# Shaping a nanobody against an Enterobacter tail assembly chaperone

The target is a tail assembly chaperone from Enterobacter. Its site centres on a short helix and the neighbouring loops and strands, where aromatic and aliphatic side chains sit among polar groups.

Target sequence: MINYKWSPSHLSFFPVALLSSYEEAGWDLNDLIDVSDGIYVQYTSTPPEGKQLGSVDSMPAWVDKPLPPNSEIRKAALTSLSKIYQDDIFNLNMAWVAAGVNDGVNEISKKDVILAQINNRKTQYASDRAAIIAQYPD

Starting nanobody: QVQLVESGGGLVQAGGSLRLSCVVSGSISSLYLMGWYRQAPGKQRELVAAITSRGKTNYVDSVKGRFTISKDNAKKTVYLQMNSLKPEDTADYFCNLPSPDTGPNGVWGQGTQVTVSS

Predicted structure:
């Protein structure tokens, strides 16, 4: 028994047992198409990466998602970059503190190495941030 | 904005009864469809029963005569009375509310587990 029908106009599957109930609830179901259980399972599963449910030749299909605006892509990338940077700087600051507490004879040399690592990380972060902004302009 | 909360699930022996409730918070259109669905592990979610805002009911064959769907508009609650339960009724039960405001796929609740022991 076919359990669902597809509506291209609604981009949705409708259970056959409820068609009259959907019509009573106000849906226009004049474009329903019989689909196999396999098609129903395929197109109610998690979409492939970058895809969304659509309709091609009146059948369900995976279609490309619209690209988000550059401002949303940039915000997400900068947020991720900042989180990694904050973690890295926190770890380097802890190493700098540990060098000062635990290593008297070599304290200055170890602190200088860690300070150089901190400065290099800050420079890398500034460069990475600028690259993201350039890639996804307003 | 519309949220659904199911309750009333539990463990019951075969032949027993349970009453599930689905409480709607938020605004409800005057025309709507409310459905109970169930999902056993490893299976697709399937329709069990439905009721329209005007009171028309639908049931799948496997539950006809055993389950009764009803509503209380004042409490914004839809009930599923499940009698003569069988082990094959074991599943997570979800309510769903298609309406003009929520679209044809509606909104879903978190579900309530029903386990029927033999």
């Amino acid at each position: 028994m076919i359990n669902y029908k597809w509506s291209p106009s609604h981009l949705s599957f409708f259970p056959v047992a409820l068609l009259s109930s959907y019509e009573e609830a106000g849906w226009d179901l004049n474009d329903l198409i019989d689909v196999s259980d396999g098609i129903y399972v395929q197109y109610t599963s998690t979409p492939p990466e970058g895809k969304q449910l659509g309709s091609v030749d009146s059948m369900p299909a995976w279609v490309d998602k619209p690209l988000p605006p550059n401002s949303e892509i940039r915000k997400a990338a900068l947020t991720s970059l900042s989180k990694i940077y904050q973690d890295d700087i926190f770890n380097l600051n802890m190493a700098w503190v540990a060098a000062g507490v635990n290593d008297g004879v070599n304290e200055i040399s170890k602190k200088d190495v860690i300070l150089a690592q901190i400065n290099n990380r800050k420079t890398q972060y500034a460069s990475d941030r600028a690259a993201i902004i350039a890639q996804y302009p307003d | 904005q519309v949220q659904l909360v199911e309750s009333g699930g539990g463990l019951v022996q075969a032949g027993g009864s349970l009453r599930l409730s689905c409480v709607v918070s938020g605004s409800i259109s005057s025309l709507y469809l409310m459905g109970w669905y169930r999902q056993a592990p490893g299976k697709q979610r399937e329709l069990v029963a439905a009721i329209t805002s005007r009171g028309k009911t639908n049931y799948v064959d496997s539950v006809k005569g055993r389950f009764t769907i009803s509503k209380d508009n004042a409490k914004k609650t839809v009930y599923l009375q499940m009698n003569s339960l069988k082990p094959e009724d074991t599943a997570d039960y979800f309510c769903n509310l298609p309406s003009p405001d929520t679209g044809p796929n509606g909104v879903w609740g978190q579900g309530t587990q029903v386990t029927v022991s033999s």

All structures and binding outcomes here are computed, not measured. Numbering is sequential along each chain, with no antibody scheme. Target residues are marked as such, and all others are the binder's. Each candidate alters the working design, the best one so far.

## The CDRs around the target helix

Would Tyr32Val + Ala50Ile outcompete the starting design?

Result: No, it is predicted to lose heavily. Tyr32 in CDR1 only grazes target Ala25, while Ala50 in CDR2 sits against target Leu18. The candidate has no reliable binding pose. Branched isoleucine may crowd that leucine, but the swaps cannot be separated.

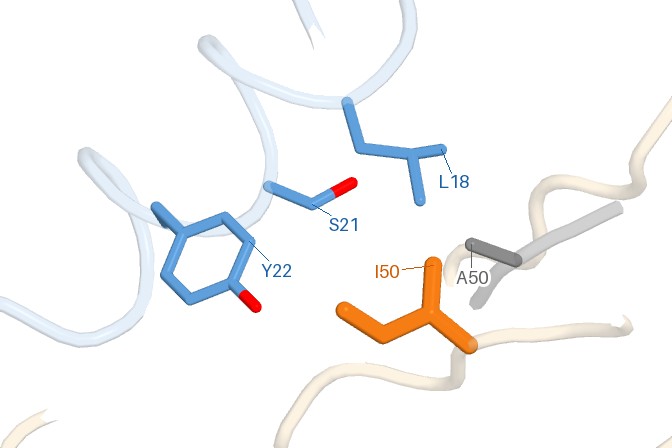
Ala50Ile near target Leu18, Ser21 and Tyr22, with the old side chain gray, the new orange and target residues blue. Each close-up shows one of several predicted models, with close polar atoms joined by dashes; the discussion ignores those that don't recur across predictions.

Is Leu31Ile + Pro104Thr expected to enhance or reduce affinity?

Result: It is expected to reduce it. Leu31 in CDR1 touches target Ala25. Pro104 in CDR3 rests against target Ser12, Phe14 and Trp27, and its backbone hydrogen-bonds to target Tyr22. The candidate cannot be placed confidently, perhaps because proline's ring helps hold the loop in shape.

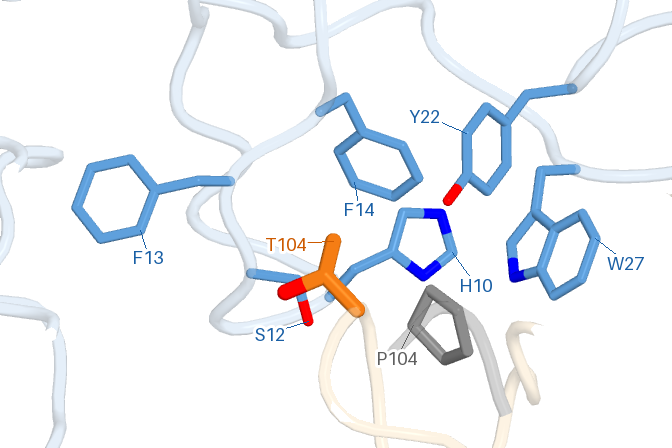
Pro104Thr overlaid on the earlier pose, near target Ser12, Phe14, Tyr22 and Trp27.

What is the call on Leu33Ser + Pro98Ala: keep, cut or indifferent?

Result: Cut; predicted binding worsens greatly. Leu33 in CDR1 contacts target Ser21 and Tyr22, and Pro98 in CDR3 meets target Tyr22 and Trp27. No dependable pose emerges. Both swaps shrink a side chain, plausibly stripping nonpolar cover from these aromatics.

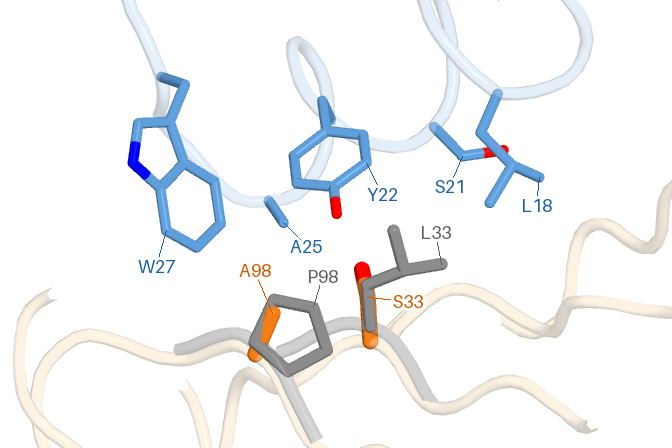
Leu33Ser + Pro98Ala overlaid on the earlier pose, near target Ser21, Tyr22 and Trp27.

Would Ala50Leu + Gly103Tyr beat the working design?

Result: No, its modelled binding is far weaker. Leucine enlarges the alanine facing target Leu18, and tyrosine replaces a CDR3 glycine that skims target Trp27. The pose is uncertain, so crowding and lost backbone freedom are only possible explanations.

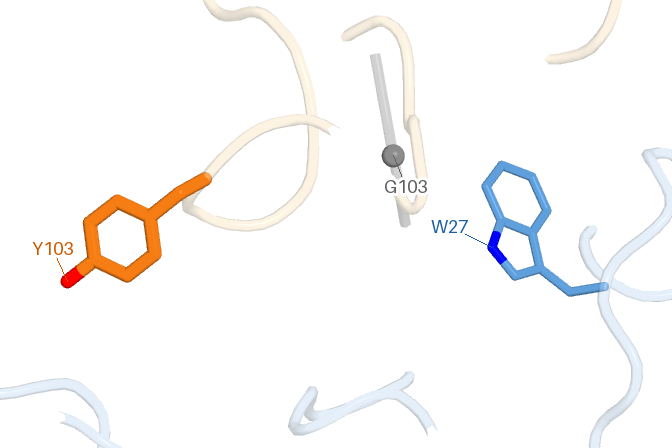
Gly103Tyr overlaid on the earlier pose, near target Trp27.

Should Leu31Lys raise or lower affinity?

Result: It is expected to raise it, and Lys31 enters the working design. Lysine keeps leucine's contact with target Ala25, and Leu33 gains one with target Leu18. Lysine's hydrocarbon stem can pack while its charged tip stays in water, which may suit this position.

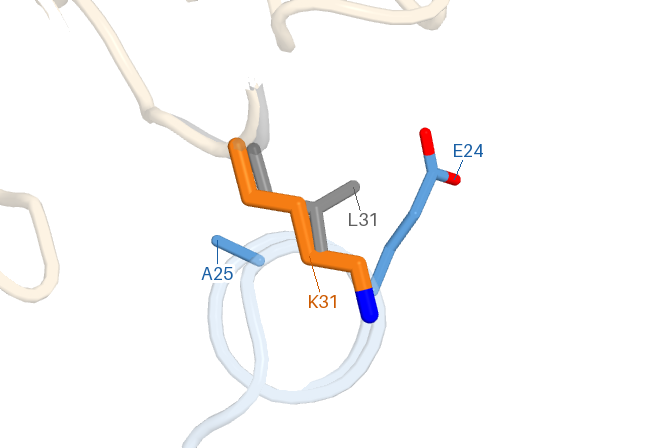
Leu31Lys beside target Glu24 and Ala25.

Keep, cut or indifferent: Lys31Trp + Ala50Tyr?

Result: Cut; computed binding falls sharply. Large rings replace the side chains facing target Ala25 and Leu18, and no convincing pose remains. Every enlargement of Ala50 has fared badly, suggesting a tight space, although each comes with another swap.

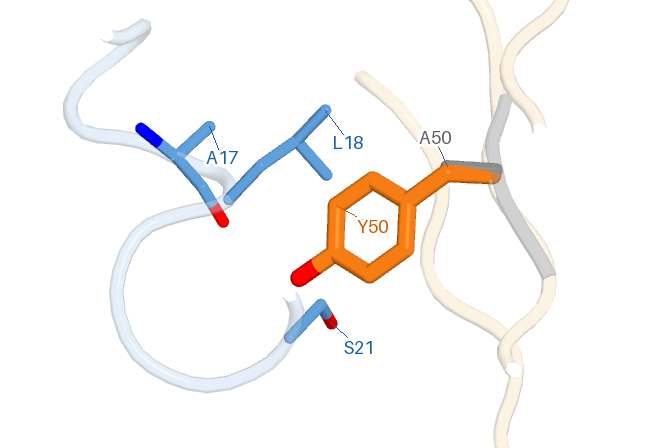
Ala50Tyr overlaid on the earlier pose, near target Ala17, Leu18 and Ser21.

## CDR3, CDR1 and the target's aromatic residues

Would Pro98His + Asn105Gln outcompete the working design?

Result: Yes, by a wide predicted margin, and both CDR3 swaps are carried forward. Where Pro98 leans on target Tyr22 and Trp27, His98 hydrogen-bonds to target Ser12 and Tyr22 and lies against target Phe14 and Tyr22. Asn105 hydrogen-bonds to target Ser12, whereas the longer Gln105 bonds to target Tyr40 and the backbone of target Thr44, also packing against that threonine.

The pose shifts. Lys31 adds target Gly26 and Trp27, framework Gln44 reaches target Met1, and CDR2 gives up some contacts, including hydrogen bonds to target Ser20 and Ser21. The new polar network plausibly outweighs those losses, though this candidate isolates neither swap.

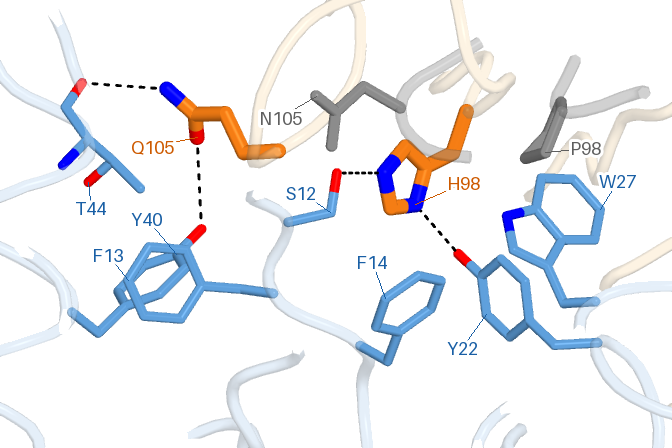
Pro98His + Asn105Gln among target Ser12, Phe14, Tyr22, Tyr40 and Thr44.

Is Tyr32Leu + Ser99Thr likely to enhance or reduce affinity?

Result: A reduction is expected. Tyr32 brushes target Ala25 and Trp27, and leucine brushes only the former. CDR3 position 99 stays marginal to target Trp27. Lys31 and CDR2's Arg54 lose their packing against target Ala25, but other contacts form, leaving the cause unclear.

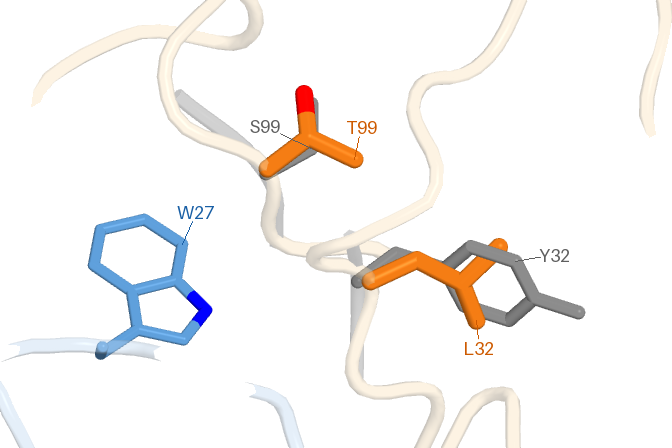
Tyr32Leu + Ser99Thr beside target Trp27.

What is the call on Leu33Phe + Ser99Asp: keep, cut or indifferent?

Result: Cut; modelled binding is much worse. Phenylalanine meets target Leu18, Ser21 and Tyr22 as leucine does, and aspartate, like serine, hardly reaches target Trp27. Lys31 loses packing against target Ala25 and Trp27 but gains a backbone hydrogen bond to the latter. An awkward ring or a poorly solvated charge could be responsible.

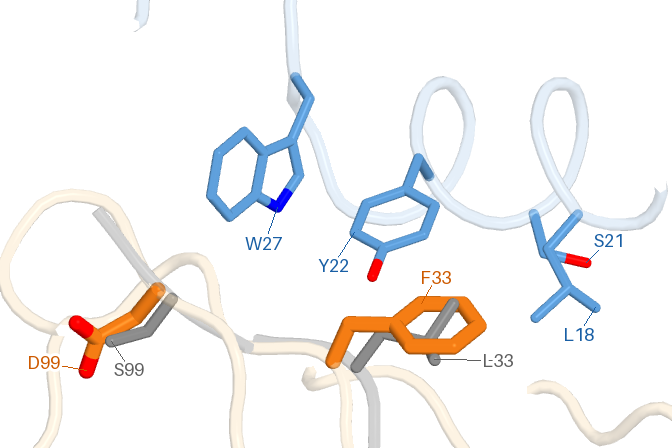
Leu33Phe + Ser99Asp with target Leu18, Ser21, Tyr22 and Trp27.

Would Lys31Leu + His98Ala win against the working design?

Result: No, it is predicted to fall far behind. Leucine retains target Ala25 but loses target Gly26 and Trp27. Ala98 touches only target Trp27, and the pose shifts. A methyl group cannot replace histidine's hydrogen bonds, which probably contributes.

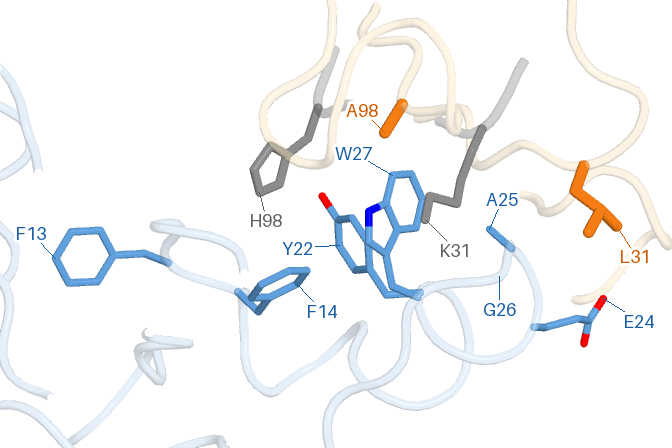
Lys31Leu + His98Ala with target Phe14, Tyr22, Ala25, Gly26 and Trp27.

Is His98Phe expected to strengthen or weaken binding?

Result: It is expected to weaken it greatly. Phenylalanine nestles against target Ser12, Phe14, Tyr22 and Trp27, but histidine's hydrogen bonds vanish, as does the one from Gln105 to target Tyr40. This lone swap suggests that aromatic packing is insufficient: the target's hydroxyl groups seem to need polar partners.

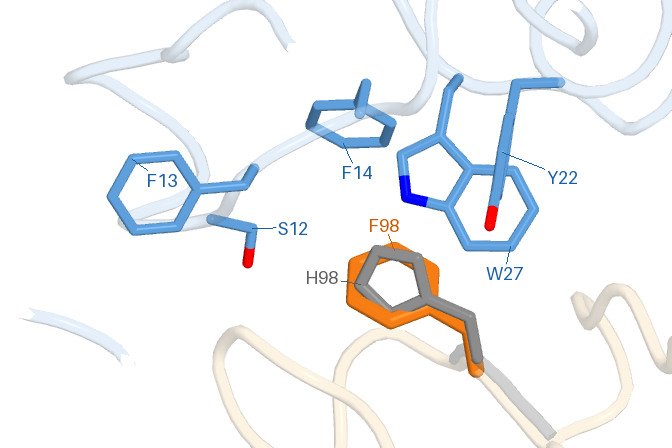
His98Phe among target Ser12, Phe14, Tyr22 and Trp27.

## The edge of CDR2

Keep, cut or indifferent: Thr57Ile?

Result: Indifferent; predicted binding is flat, so Thr57 stays. Neither side chain makes a lasting target contact, which probably explains the tolerance. Neighbouring Lys56 gains a contact with target Ser21 without evident benefit.

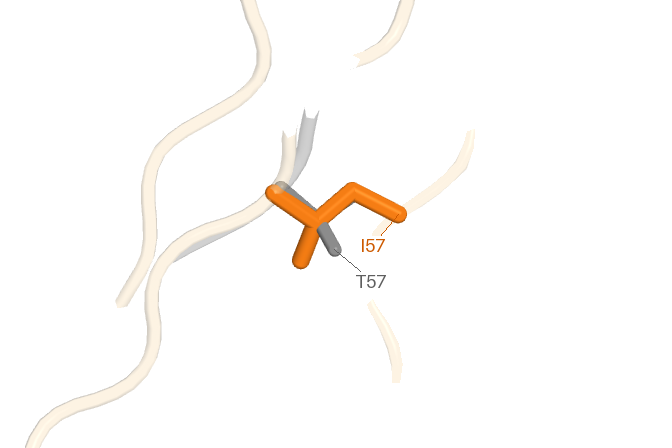
Thr57Ile, with no target residue close enough to draw.

Would Ser53Glu outcompete the working design?

Result: No, it is predicted to lose. Serine lightly touches target Ala25, while glutamate finds no steady partner. Lys31, Leu33 and Arg54 each lose some packing. Repulsion from target Glu24, which CDR2 faces, is one possible cause.

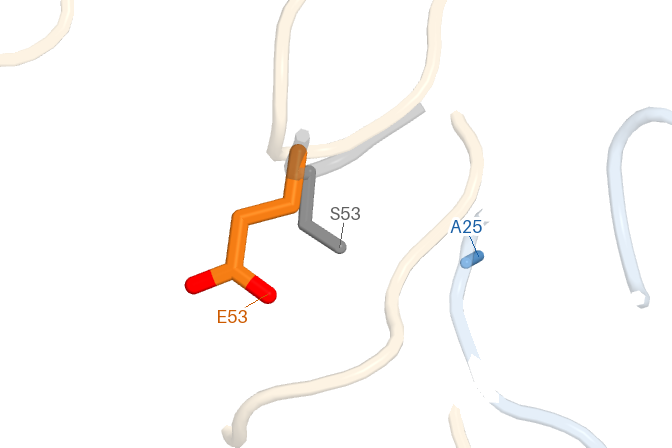
Ser53Glu beside target Ala25.

## Along the target's strands and loops

Should Pro104Tyr raise or lower affinity?

Result: It is expected to lower it steeply. In the working design, Pro104 fits against target Phe13 and Leu53 and shares a backbone-to-backbone hydrogen bond with that phenylalanine. Tyrosine instead contacts target Leu11 and Leu53, its backbone bonding to target Ser12. Gln105 loses its hydrogen bonds to target Tyr40 and Thr44, suggesting that proline positions its neighbour.

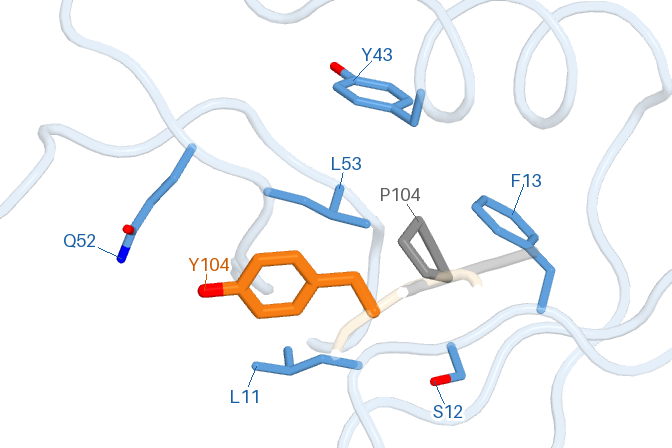
Pro104Tyr with target Leu11, Ser12, Phe13 and Leu53.

What is the call on Lys31Arg: keep, cut or indifferent?

Result: Indifferent; computed binding is about level, and Lys31 remains. Arginine preserves the contacts with target Ala25, Gly26 and Trp27 and adds a hydrogen bond to that glycine's backbone. The bond may merely replace one with water.

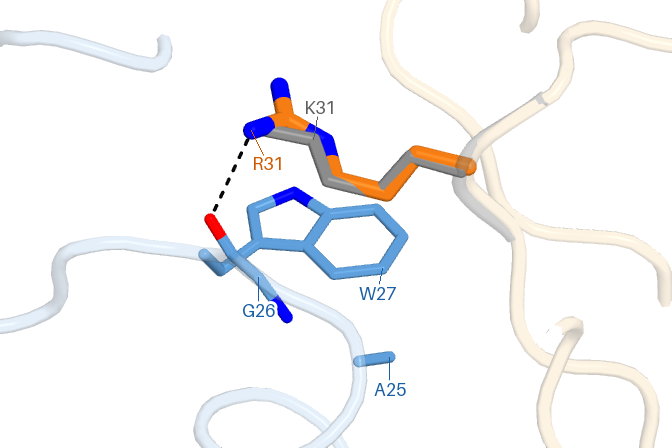
Lys31Arg beside target Ala25, Gly26 and Trp27.

Would Lys31Leu + His98Pro beat the working design?

Result: No, a large loss is predicted. These reversions remove the lysine lying along target Ala25 to Trp27 and the histidine bonding to target Ser12 and Tyr22, and no trustworthy pose is found. Only Gln105 now differs from the start, so it apparently cannot sustain the newer arrangement alone.

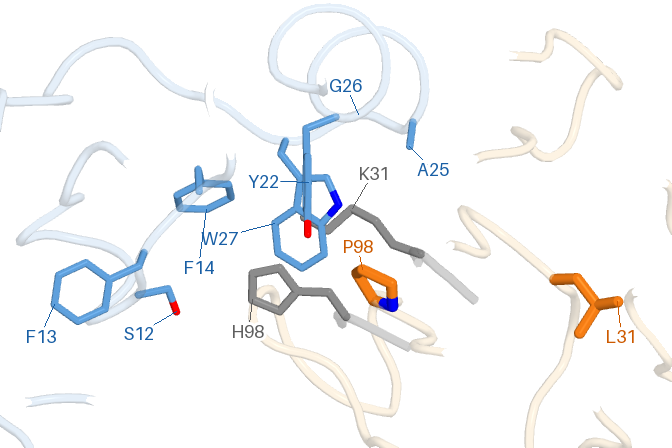
Lys31Leu + His98Pro with target Ser12, Phe14, Tyr22, Ala25 and Trp27.

Is Lys31Arg + Lys56Thr expected to enhance or reduce affinity?

Result: It is expected to do neither, so the working design stands. Arg31 again adds a bond to the backbone of target Gly26. In CDR2, Thr56 keeps lysine's packing against target Glu24 and adds a hydrogen bond to it. Pro100 in CDR3 loses contact with target Trp27, possibly offsetting the gains.

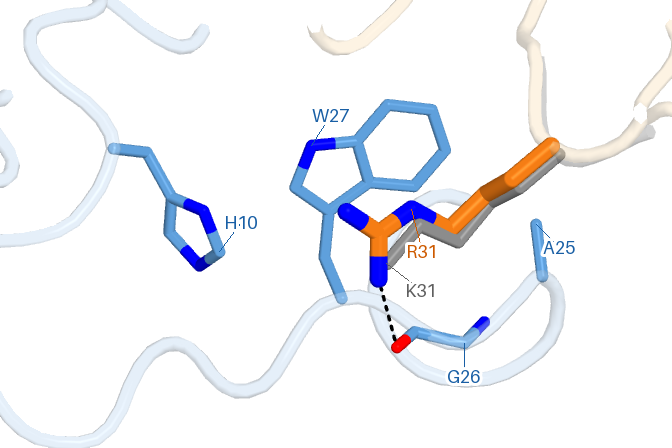
Lys31Arg near target His10, Ala25, Gly26 and Trp27.

## The whole interface

The best design carries Leu31Lys + Pro98His + Asn105Gln. It is predicted to bind far better than the start, with a confidently modelled interface.

Final sequence: QVQLVESGGGLVQAGGSLRLSCVVSGSISSKYLMGWYRQAPGKQRELVAAITSRGKTNYVDSVKGRFTISKDNAKKTVYLQMNSLKPEDTADYFCNLHSPDTGPQGVWGQGTQVTVSS

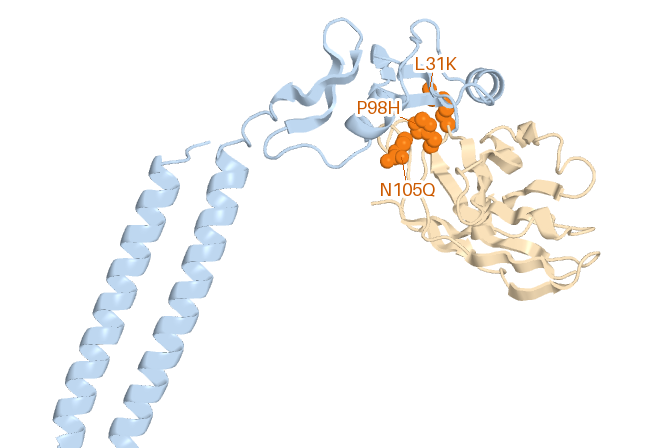
The final complex, with the target pale blue, the binder pale orange and side chains that differ from the start as orange spheres.

The predictions favor a CDR3 that combines packing with well-placed polar groups. Position 98 wants histidine's polar ring between target Ser12, Phe14 and Tyr22. Position 104 suits a compact, rigid proline against target Phe13 and Leu53. Gln105 offers an amide to target Tyr40 and Thr44, though its separate contribution is unresolved.

Around the helix, they favor long, positively charged lysine or arginine at 31, leucine at 33 and probably a small residue at 50, facing target Leu18. Thr52 and Arg54 supply hydrogen bonds to target Glu24, while positions 56 and 57 tolerate the swaps tried.

They argue against nonpolar residues at 98, tyrosine at 104 and glutamate at 53. Paired swaps also warn, less firmly, against bulk at 50 and serine or phenylalanine at 33.